# Fitting a nanobody to a DUF4143 surface

How does a binder cover greasy side chains when charged ones lie right beside them? That is the problem posed by this site on a bacterial DUF4143 domain-containing protein, where helices and a strand mix methionine, isoleucine and phenylalanine with lysine and glutamate. Burying hydrocarbon is generally favorable, while burying an unpaired charge is costly.

The target sequence, possibly one domain of the protein: MNLSQRSVLRLREEGYLVENVEKYNAFTKRRNDLFGVIDLLAIGPKETVAVQVTSKGNMSSRIKKIEESENLPLMLGAGWRILVHGWFKEKNRWQVKEFEF

The starting nanobody: QVQLVESGGGVVQTGDSLMLSCTVSGHTVSELDTGWFRQTPRKQREFVAAIIVEYDVTIYGNSVKGRFTVSRDNAKNMVYLRMNSLKPEDTAVYFCAVPREDAKGFLREEDIAYWGQGTQVTVSS

The two are predicted to dock like this:
Amino acid sequence: MNLSQRSVLRLREEGYLVENVEKYNAFTKRRNDLFGVIDLLAIGPKETVAVQVTSKGNMSSRIKKIEESENLPLMLGAGWRILVHGWFKEKNRWQVKEFEF
Amino acid sequence: QVQLVESGGGVVQTGDSLMLSCTVSGHTVSELDTGWFRQTPRKQREFVAAIIVEYDVTIYGNSVKGRFTVSRDNAKNMVYLRMNSLKPEDTAVYFCAVPREDAKGFLREEDIAYWGQGTQVTVSS
């Protein structure tokens, strides 16, 4: 199970409607983040949550990337919550660290 | 436990620079997330800037990005906000702030455990 799938399951357990919103580019054979920063879009009863999924070790680079995005102010201004999930193993169990903008 | 005292506020002209200081007591600033908020006369408290020590990252509010710089001096146990290219819109009371230990972010007022008393910055046109 990849890290994005782990975040999907966690968010669905929390009651969100969740989709992976990365676009596949058949030309480069790569997946691209929505608006340059978003892997998952999660819709709850009262909110929209956008999530970037990474490893714990990559959180600082990912937080810096999102902070520098020209798209962040518009998403926050629209009332979206913007989260980073940093997955790691501790004692052979998967854990997640969260950061919210 | 943690005490925060701001200084360096004053009256300046549009386009000027100013540096605010925050003296931190009761904890070492090298291990402490710290930041700045401001409150305008309309009493809205707005996030300005933060240092997040775990990720070694600085984060800025959109209205100040590119003009303000947050930094720290571990030897003096102080946090700074250098404000360049000041505008009348930057007129506010500026607060030094430290989040709760269990906070998952820093950008929201409800995540803050400790506030300073505030220092007034007034930018004339």

Structures and outcomes alike come from computer prediction, with no laboratory measurement behind them. Numbering runs sequentially along each chain, without an antibody scheme. Mutations are always in the nanobody, and each variant is compared with the parent sequence, the best design up to that point.

## Across the CDR2 and CDR3 loops

Problem: T58 in CDR2 grazes target E67, and F106 in CDR3 grazes target E100. What does T58P+F106N do?

Solution: It is predicted to bind much worse, with no reliable placement on the target. Such light contacts do not explain the loss, though proline at 58 may distort the backbone.

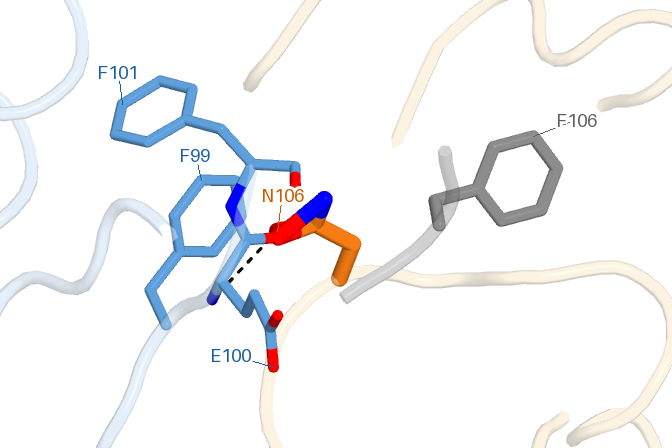
F106N near target F99, E100 and F101, with the old side chain gray, the new one orange and target residues blue. Throughout, dashed lines are the polar contacts of just the one model drawn; only those that persist from model to model count as bonds in the text.

Problem: In CDR2, I52 rests on target F99, Y55 on target M59, S60 and I63, V57 on target I63, and I59 on target E67 and F99. How does I52F+Y55M+V57D+I59Y fare?

Solution: The calculation strongly disfavors it and settles on no complex. Aspartate beside a hydrophobic patch is one suspect among these mutations.

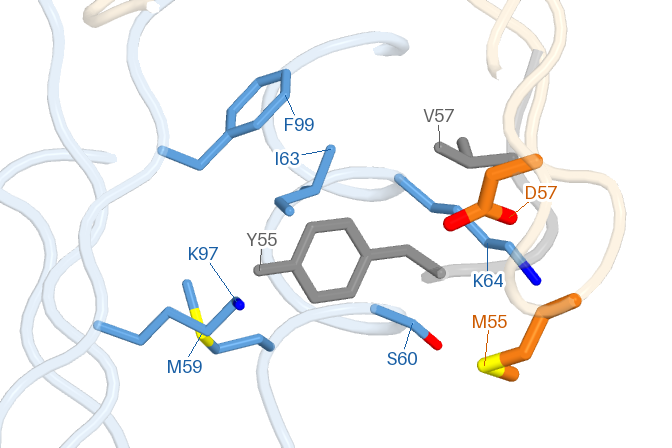
Y55M and V57D, overlaid on the parent pose, near target M59, I63 and F99.

Problem: What about just Y55Q+I59Y, replacing the ring on target M59 and I63 and the isoleucine on target F99?

Solution: Predicted binding falls sharply, and the docking becomes uncertain. Glutamine may cover the patch poorly, or tyrosine may crowd position 59.

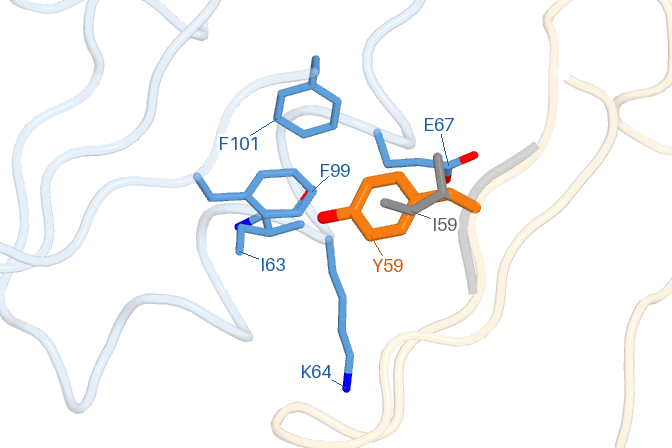
I59Y, overlaid on the parent pose, near target I63, E67 and F99.

Problem: E54 forms a salt bridge with target K97, next to the Y55 contact. In CDR3, G105 brushes target E100 and L107 leans on target F101. What follows from E54D+Y55T+G105N+L107Q?

Solution: This variant is predicted to bind far worse and lacks a dependable pose. A shorter acid and less hydrophobic surface could both contribute.

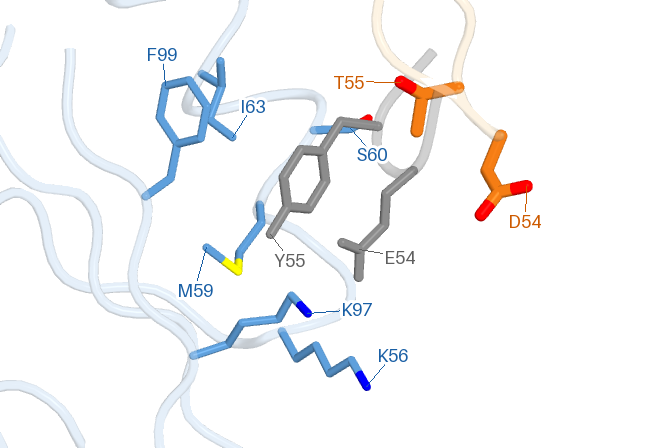
Y55T and E54D, overlaid on the parent pose, near target M59, I63 and K97.

Problem: I52 and I59 share target F99, T58 skims target E67, and L107 meets target F101. How does I52V+T58L+I59Y+L107T compare?

Solution: It is heavily disfavored, with no trustworthy complex. Every variant carrying I59Y has lost ground, but each has other mutations, so tyrosine cannot take the blame alone.

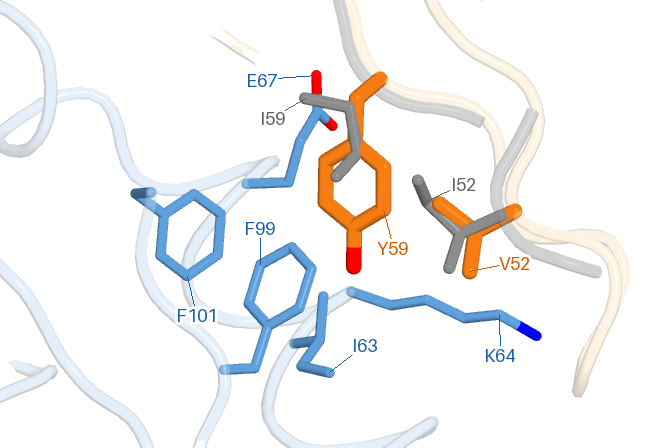
I59Y and I52V, overlaid on the parent pose, near target E67, F99 and F101.

## Around the helix bearing target I63

Problem: V57 sits against target I63, while F106 hardly reaches target E100. What happens with V57A+F106L?

Solution: The pair is predicted to diminish binding greatly, leaving the pose unresolved. Alanine may fall short of target I63, though the effect of F106L cannot be separated.

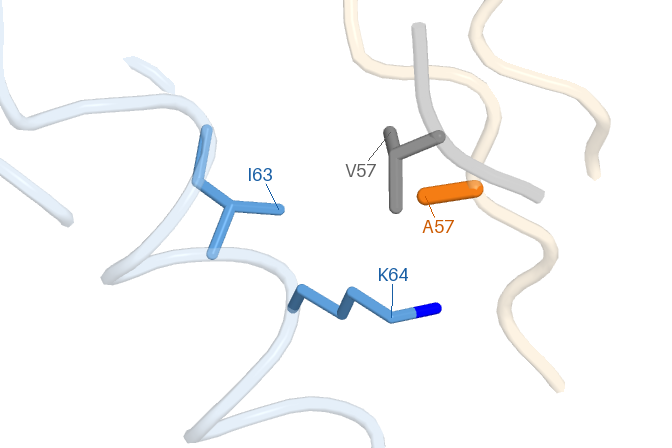
V57A beside target I63 and K64.

Problem: What does V57H do alone, putting a ring where valine meets target I63?

Solution: The calculation strongly disfavors it and cannot place the nanobody with confidence. Histidine is bulkier and more polar, and either property could spoil the fit.

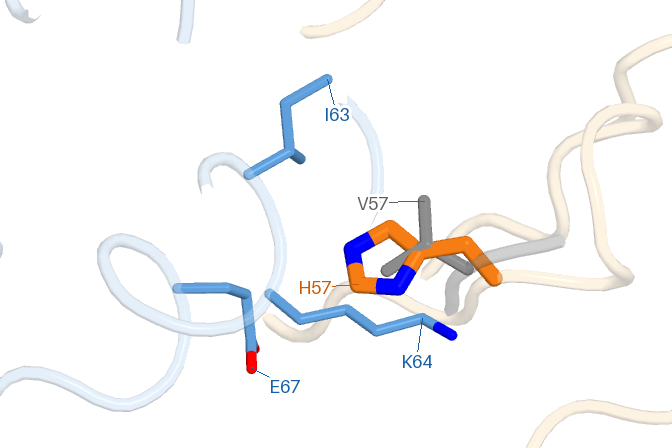
V57H, overlaid on the parent pose, near target I63, K64 and E67.

Problem: V57 touches target I63, with target K64 nearby. What does an acid bring in V57E?

Solution: Predicted binding is much worse, and no convincing pose emerges. Any attraction to the lysine apparently fails to repay the lost hydrophobic contact.

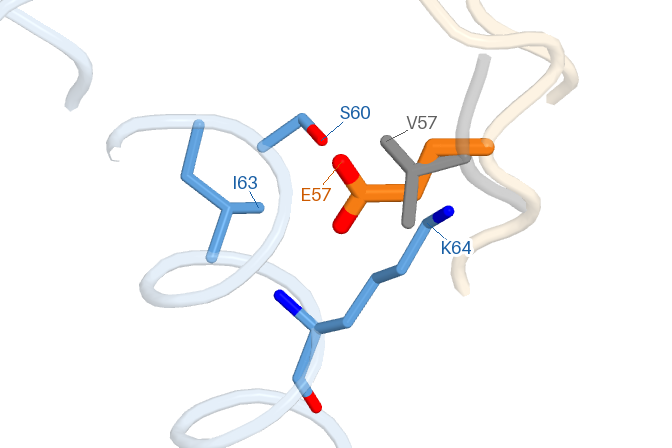
V57E, overlaid on the parent pose, near target S60, I63 and K64.

Problem: K104 in CDR3 pairs with target E98 and makes a backbone hydrogen bond to target E100. G105 also skirts that residue, L107 meets target F101, and Y55 covers the helix. What of Y55D+K104H+G105L+L107N?

Solution: It is predicted to bind far worse, without a settled complex. A charge against target M59 and I63 is a plausible cause, entangled with the CDR3 changes.

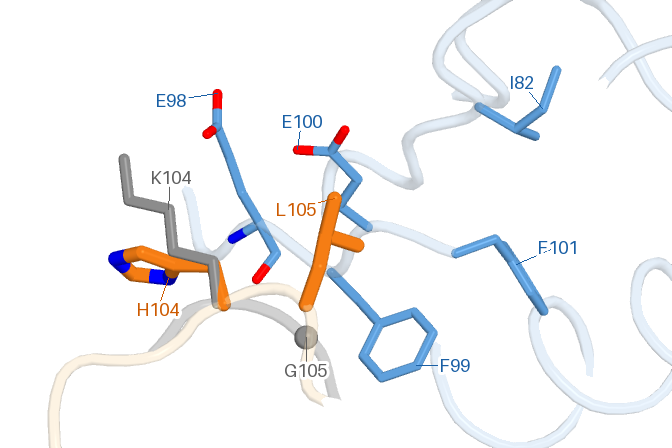
K104H and G105L, overlaid on the parent pose, near target E98, F99 and E100.

Problem: Y55 lies across target M59, S60 and I63. What is the effect of Y55G alone?

Solution: It is predicted to diminish binding severely, and the pose becomes unreliable. The ring probably supplies important packing, and glycine may also loosen the loop.

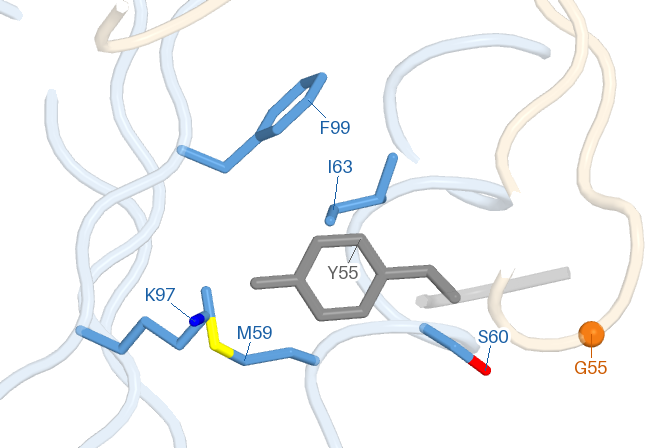
Y55G, overlaid on the parent pose, near target M59, S60 and I63.

Problem: Asparagine is uncharged and close to valine in size. How does V57N fare against target I63?

Solution: It is strongly disfavored, again with uncertain docking. Together with histidine and glutamate, this suggests that the position needs a compact nonpolar side chain.

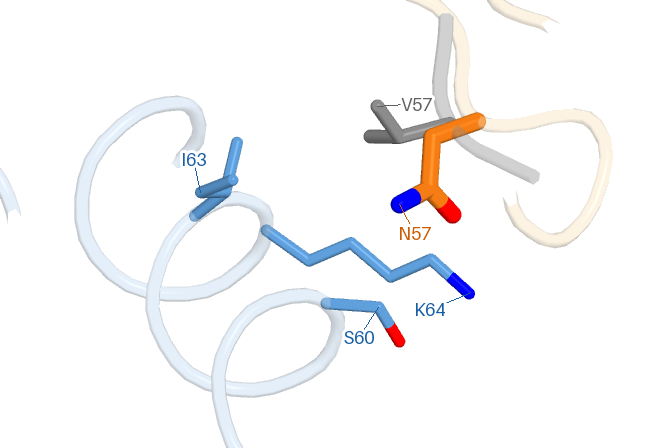
V57N, overlaid on the parent pose, near target S60, I63 and K64.

Problem: I52 contacts target F99, and D56 only just reaches target K64. What does I52W+D56N do?

Solution: Predicted binding drops steeply, with no credible pose. Tryptophan may be too large, or the lost negative charge may matter.

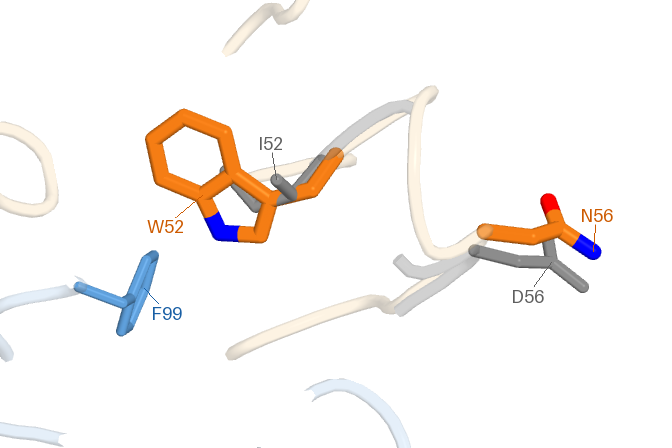
I52W and D56N, overlaid on the parent pose, with target F99.

## Along the target's C-terminal strand

Problem: L107 lies against target F101. What happens when L107R puts a charged side chain there?

Solution: It is predicted to boost binding greatly and becomes the parent sequence. R107 keeps target F101 and adds target L76, probably helped by its long hydrocarbon stem. Elsewhere, Y55 gains a backbone hydrogen bond to target S60 and K104 packs against target E98, so the benefit may be spread across the interface.

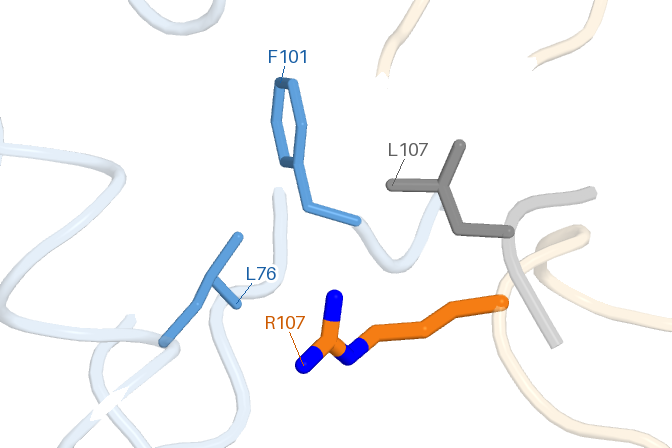
L107R with target L76 and F101.

Problem: E54 pairs with target K97, and R107 touches target L76 and F101. How does E54Q+R107L compare?

Solution: It is predicted to bind much worse, and its placement is doubtful. It undoes the arginine gain, but the starting design could dock with leucine, so losing the E54 charge probably hurts too.

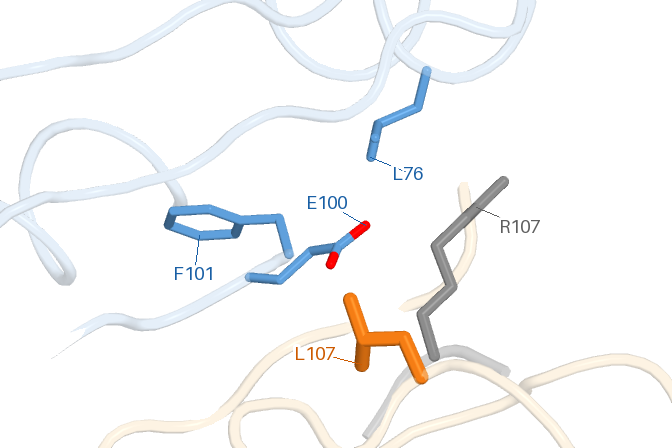
R107L, overlaid on the parent pose, near target L76, E100 and F101.

Problem: Y55 now contacts target M59, S60, I63 and F99, and K104 forms a salt bridge with target E98. D102 and I112 in CDR3 have no lasting target contact. What does Y55F+D102E+K104V+I112V do?

Solution: The calculation favors it, and all four mutations are carried forward. F55 keeps the earlier contacts and adds target K97. V104 gives up the salt bridge but still packs on target E98 and keeps the backbone bond to target E100. E102 and V112 stay clear of the target.

The gain comes even though R107 leaves target L76 and R108 loses its salt bridge to target E100. Better packing by phenylalanine, or valine's liking for strand geometry, could explain it, but neither is tested alone.

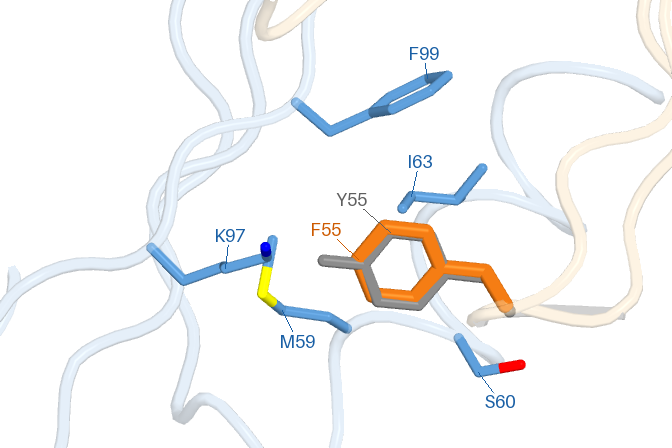
Y55F with target M59, S60, I63, K97 and F99.

## Around target F99 and the outer loops

Problem: F55 spans the target helix and strand, while I59 touches target E67 and F99. What follows from F55R+I59T?

Solution: It is predicted to bind far worse, with no firm pose. Arginine may be unwelcome beside target K97, and threonine offers less nonpolar surface.

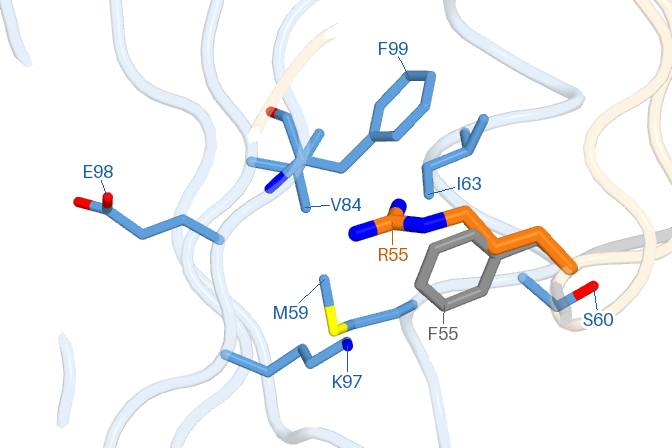
F55R, overlaid on the parent pose, near target M59, I63, K97 and F99.

Problem: F55 touches target M59, S60, I63, K97 and F99. How does another hydrophobic residue do in F55M?

Solution: It is predicted to diminish binding, though the complex holds together. M55 loses target F99 and retains the other contacts, while R107 gains a salt bridge to target E67. A flexible chain seems to fill this space less well than a ring.

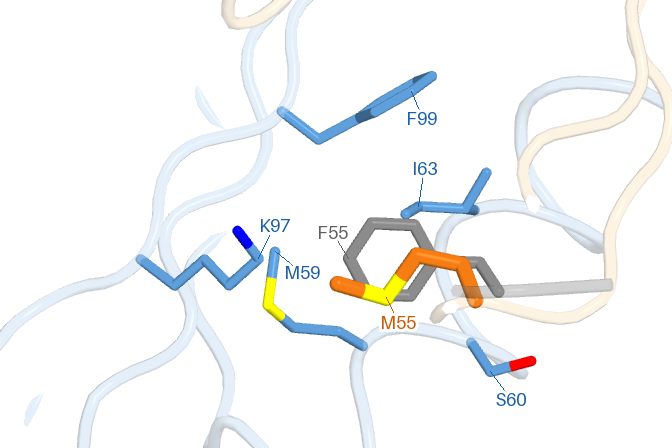
F55M with target M59, S60, I63, K97 and F99.

Problem: T58 still grazes target E67, and F106 target E100. What does T58D+F106P do?

Solution: This variant is predicted to bind better and becomes the parent sequence. P106 packs against target F99, while D58 remains marginal to target E67. Proline may also steady CDR3, although the credit belongs to the pair.

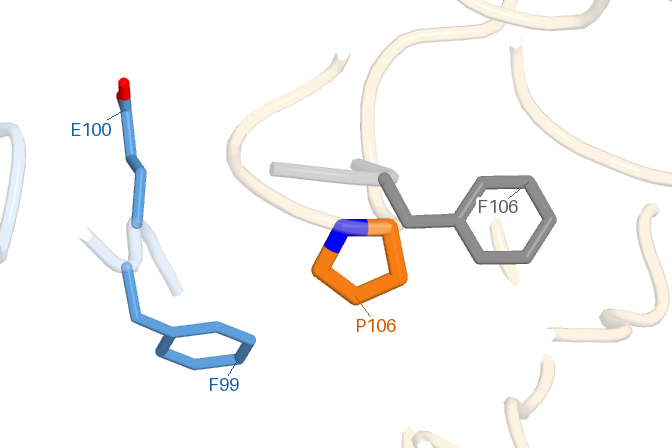
F106P with target F99 and E100.

Problem: Neither T34 in CDR1 nor R100 in CDR3 keeps a steady target contact. What is the effect of T34A+R100K?

Solution: Predicted binding is essentially unchanged, and the parent sequence stays. Neither replacement engages the target, which likely explains the indifference.

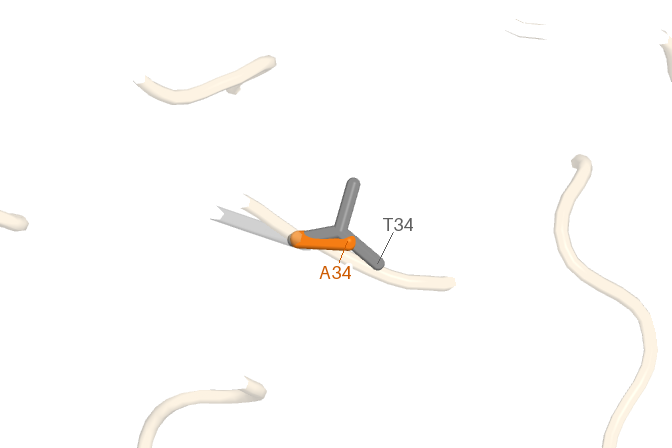
T34A, with no target residue close enough to be drawn.

## What the predictions favor at this site

The best design carries Y55F+T58D+D102E+K104V+F106P+L107R+I112V. It has a confidently modelled interface and is predicted to bind far better than the start.

Its sequence: QVQLVESGGGVVQTGDSLMLSCTVSGHTVSELDTGWFRQTPRKQREFVAAIIVEFDVDIYGNSVKGRFTVSRDNAKNMVYLRMNSLKPEDTAVYFCAVPREEAVGPRREEDVAYWGQGTQVTVSS

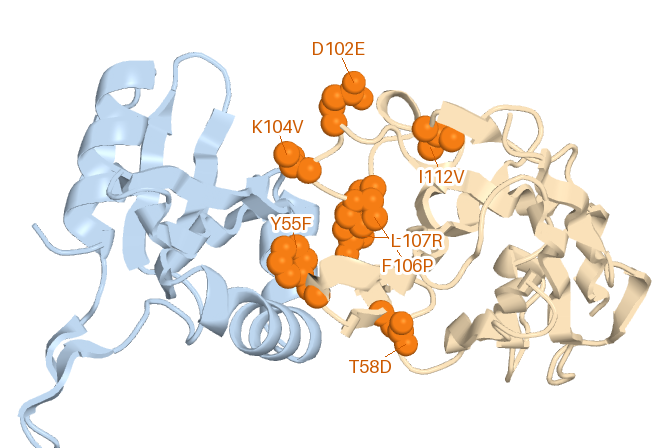
The final complex, with the target pale blue, the nanobody pale orange and side chains that differ from the start as orange spheres.

The predictions favor a hydrophobic center: an aromatic ring at nanobody position 55 across target M59, I63 and F99, and valine at 57 against target I63. I52, I59 and P106 also gather on target F99, though their roles are never tested singly. Arginine is favored over leucine at 107, beside target F101.

Polar contacts surround that center in the final model. Nanobody E54, D56, K65 and R108 pair with target K97, K64, E67 and E100 respectively, although R108 also sits near the like charge of target R81. Framework Y60 and N62 hydrogen-bond to target E67 and P73. Position 104 keeps a backbone bond to target E100 and appears not to need a charge.

The calculations argue against small or polar replacements at 55 and against polar or charged ones at 57. More tentatively, they discourage large rings at 52 and 59 and removal of the acid at 54.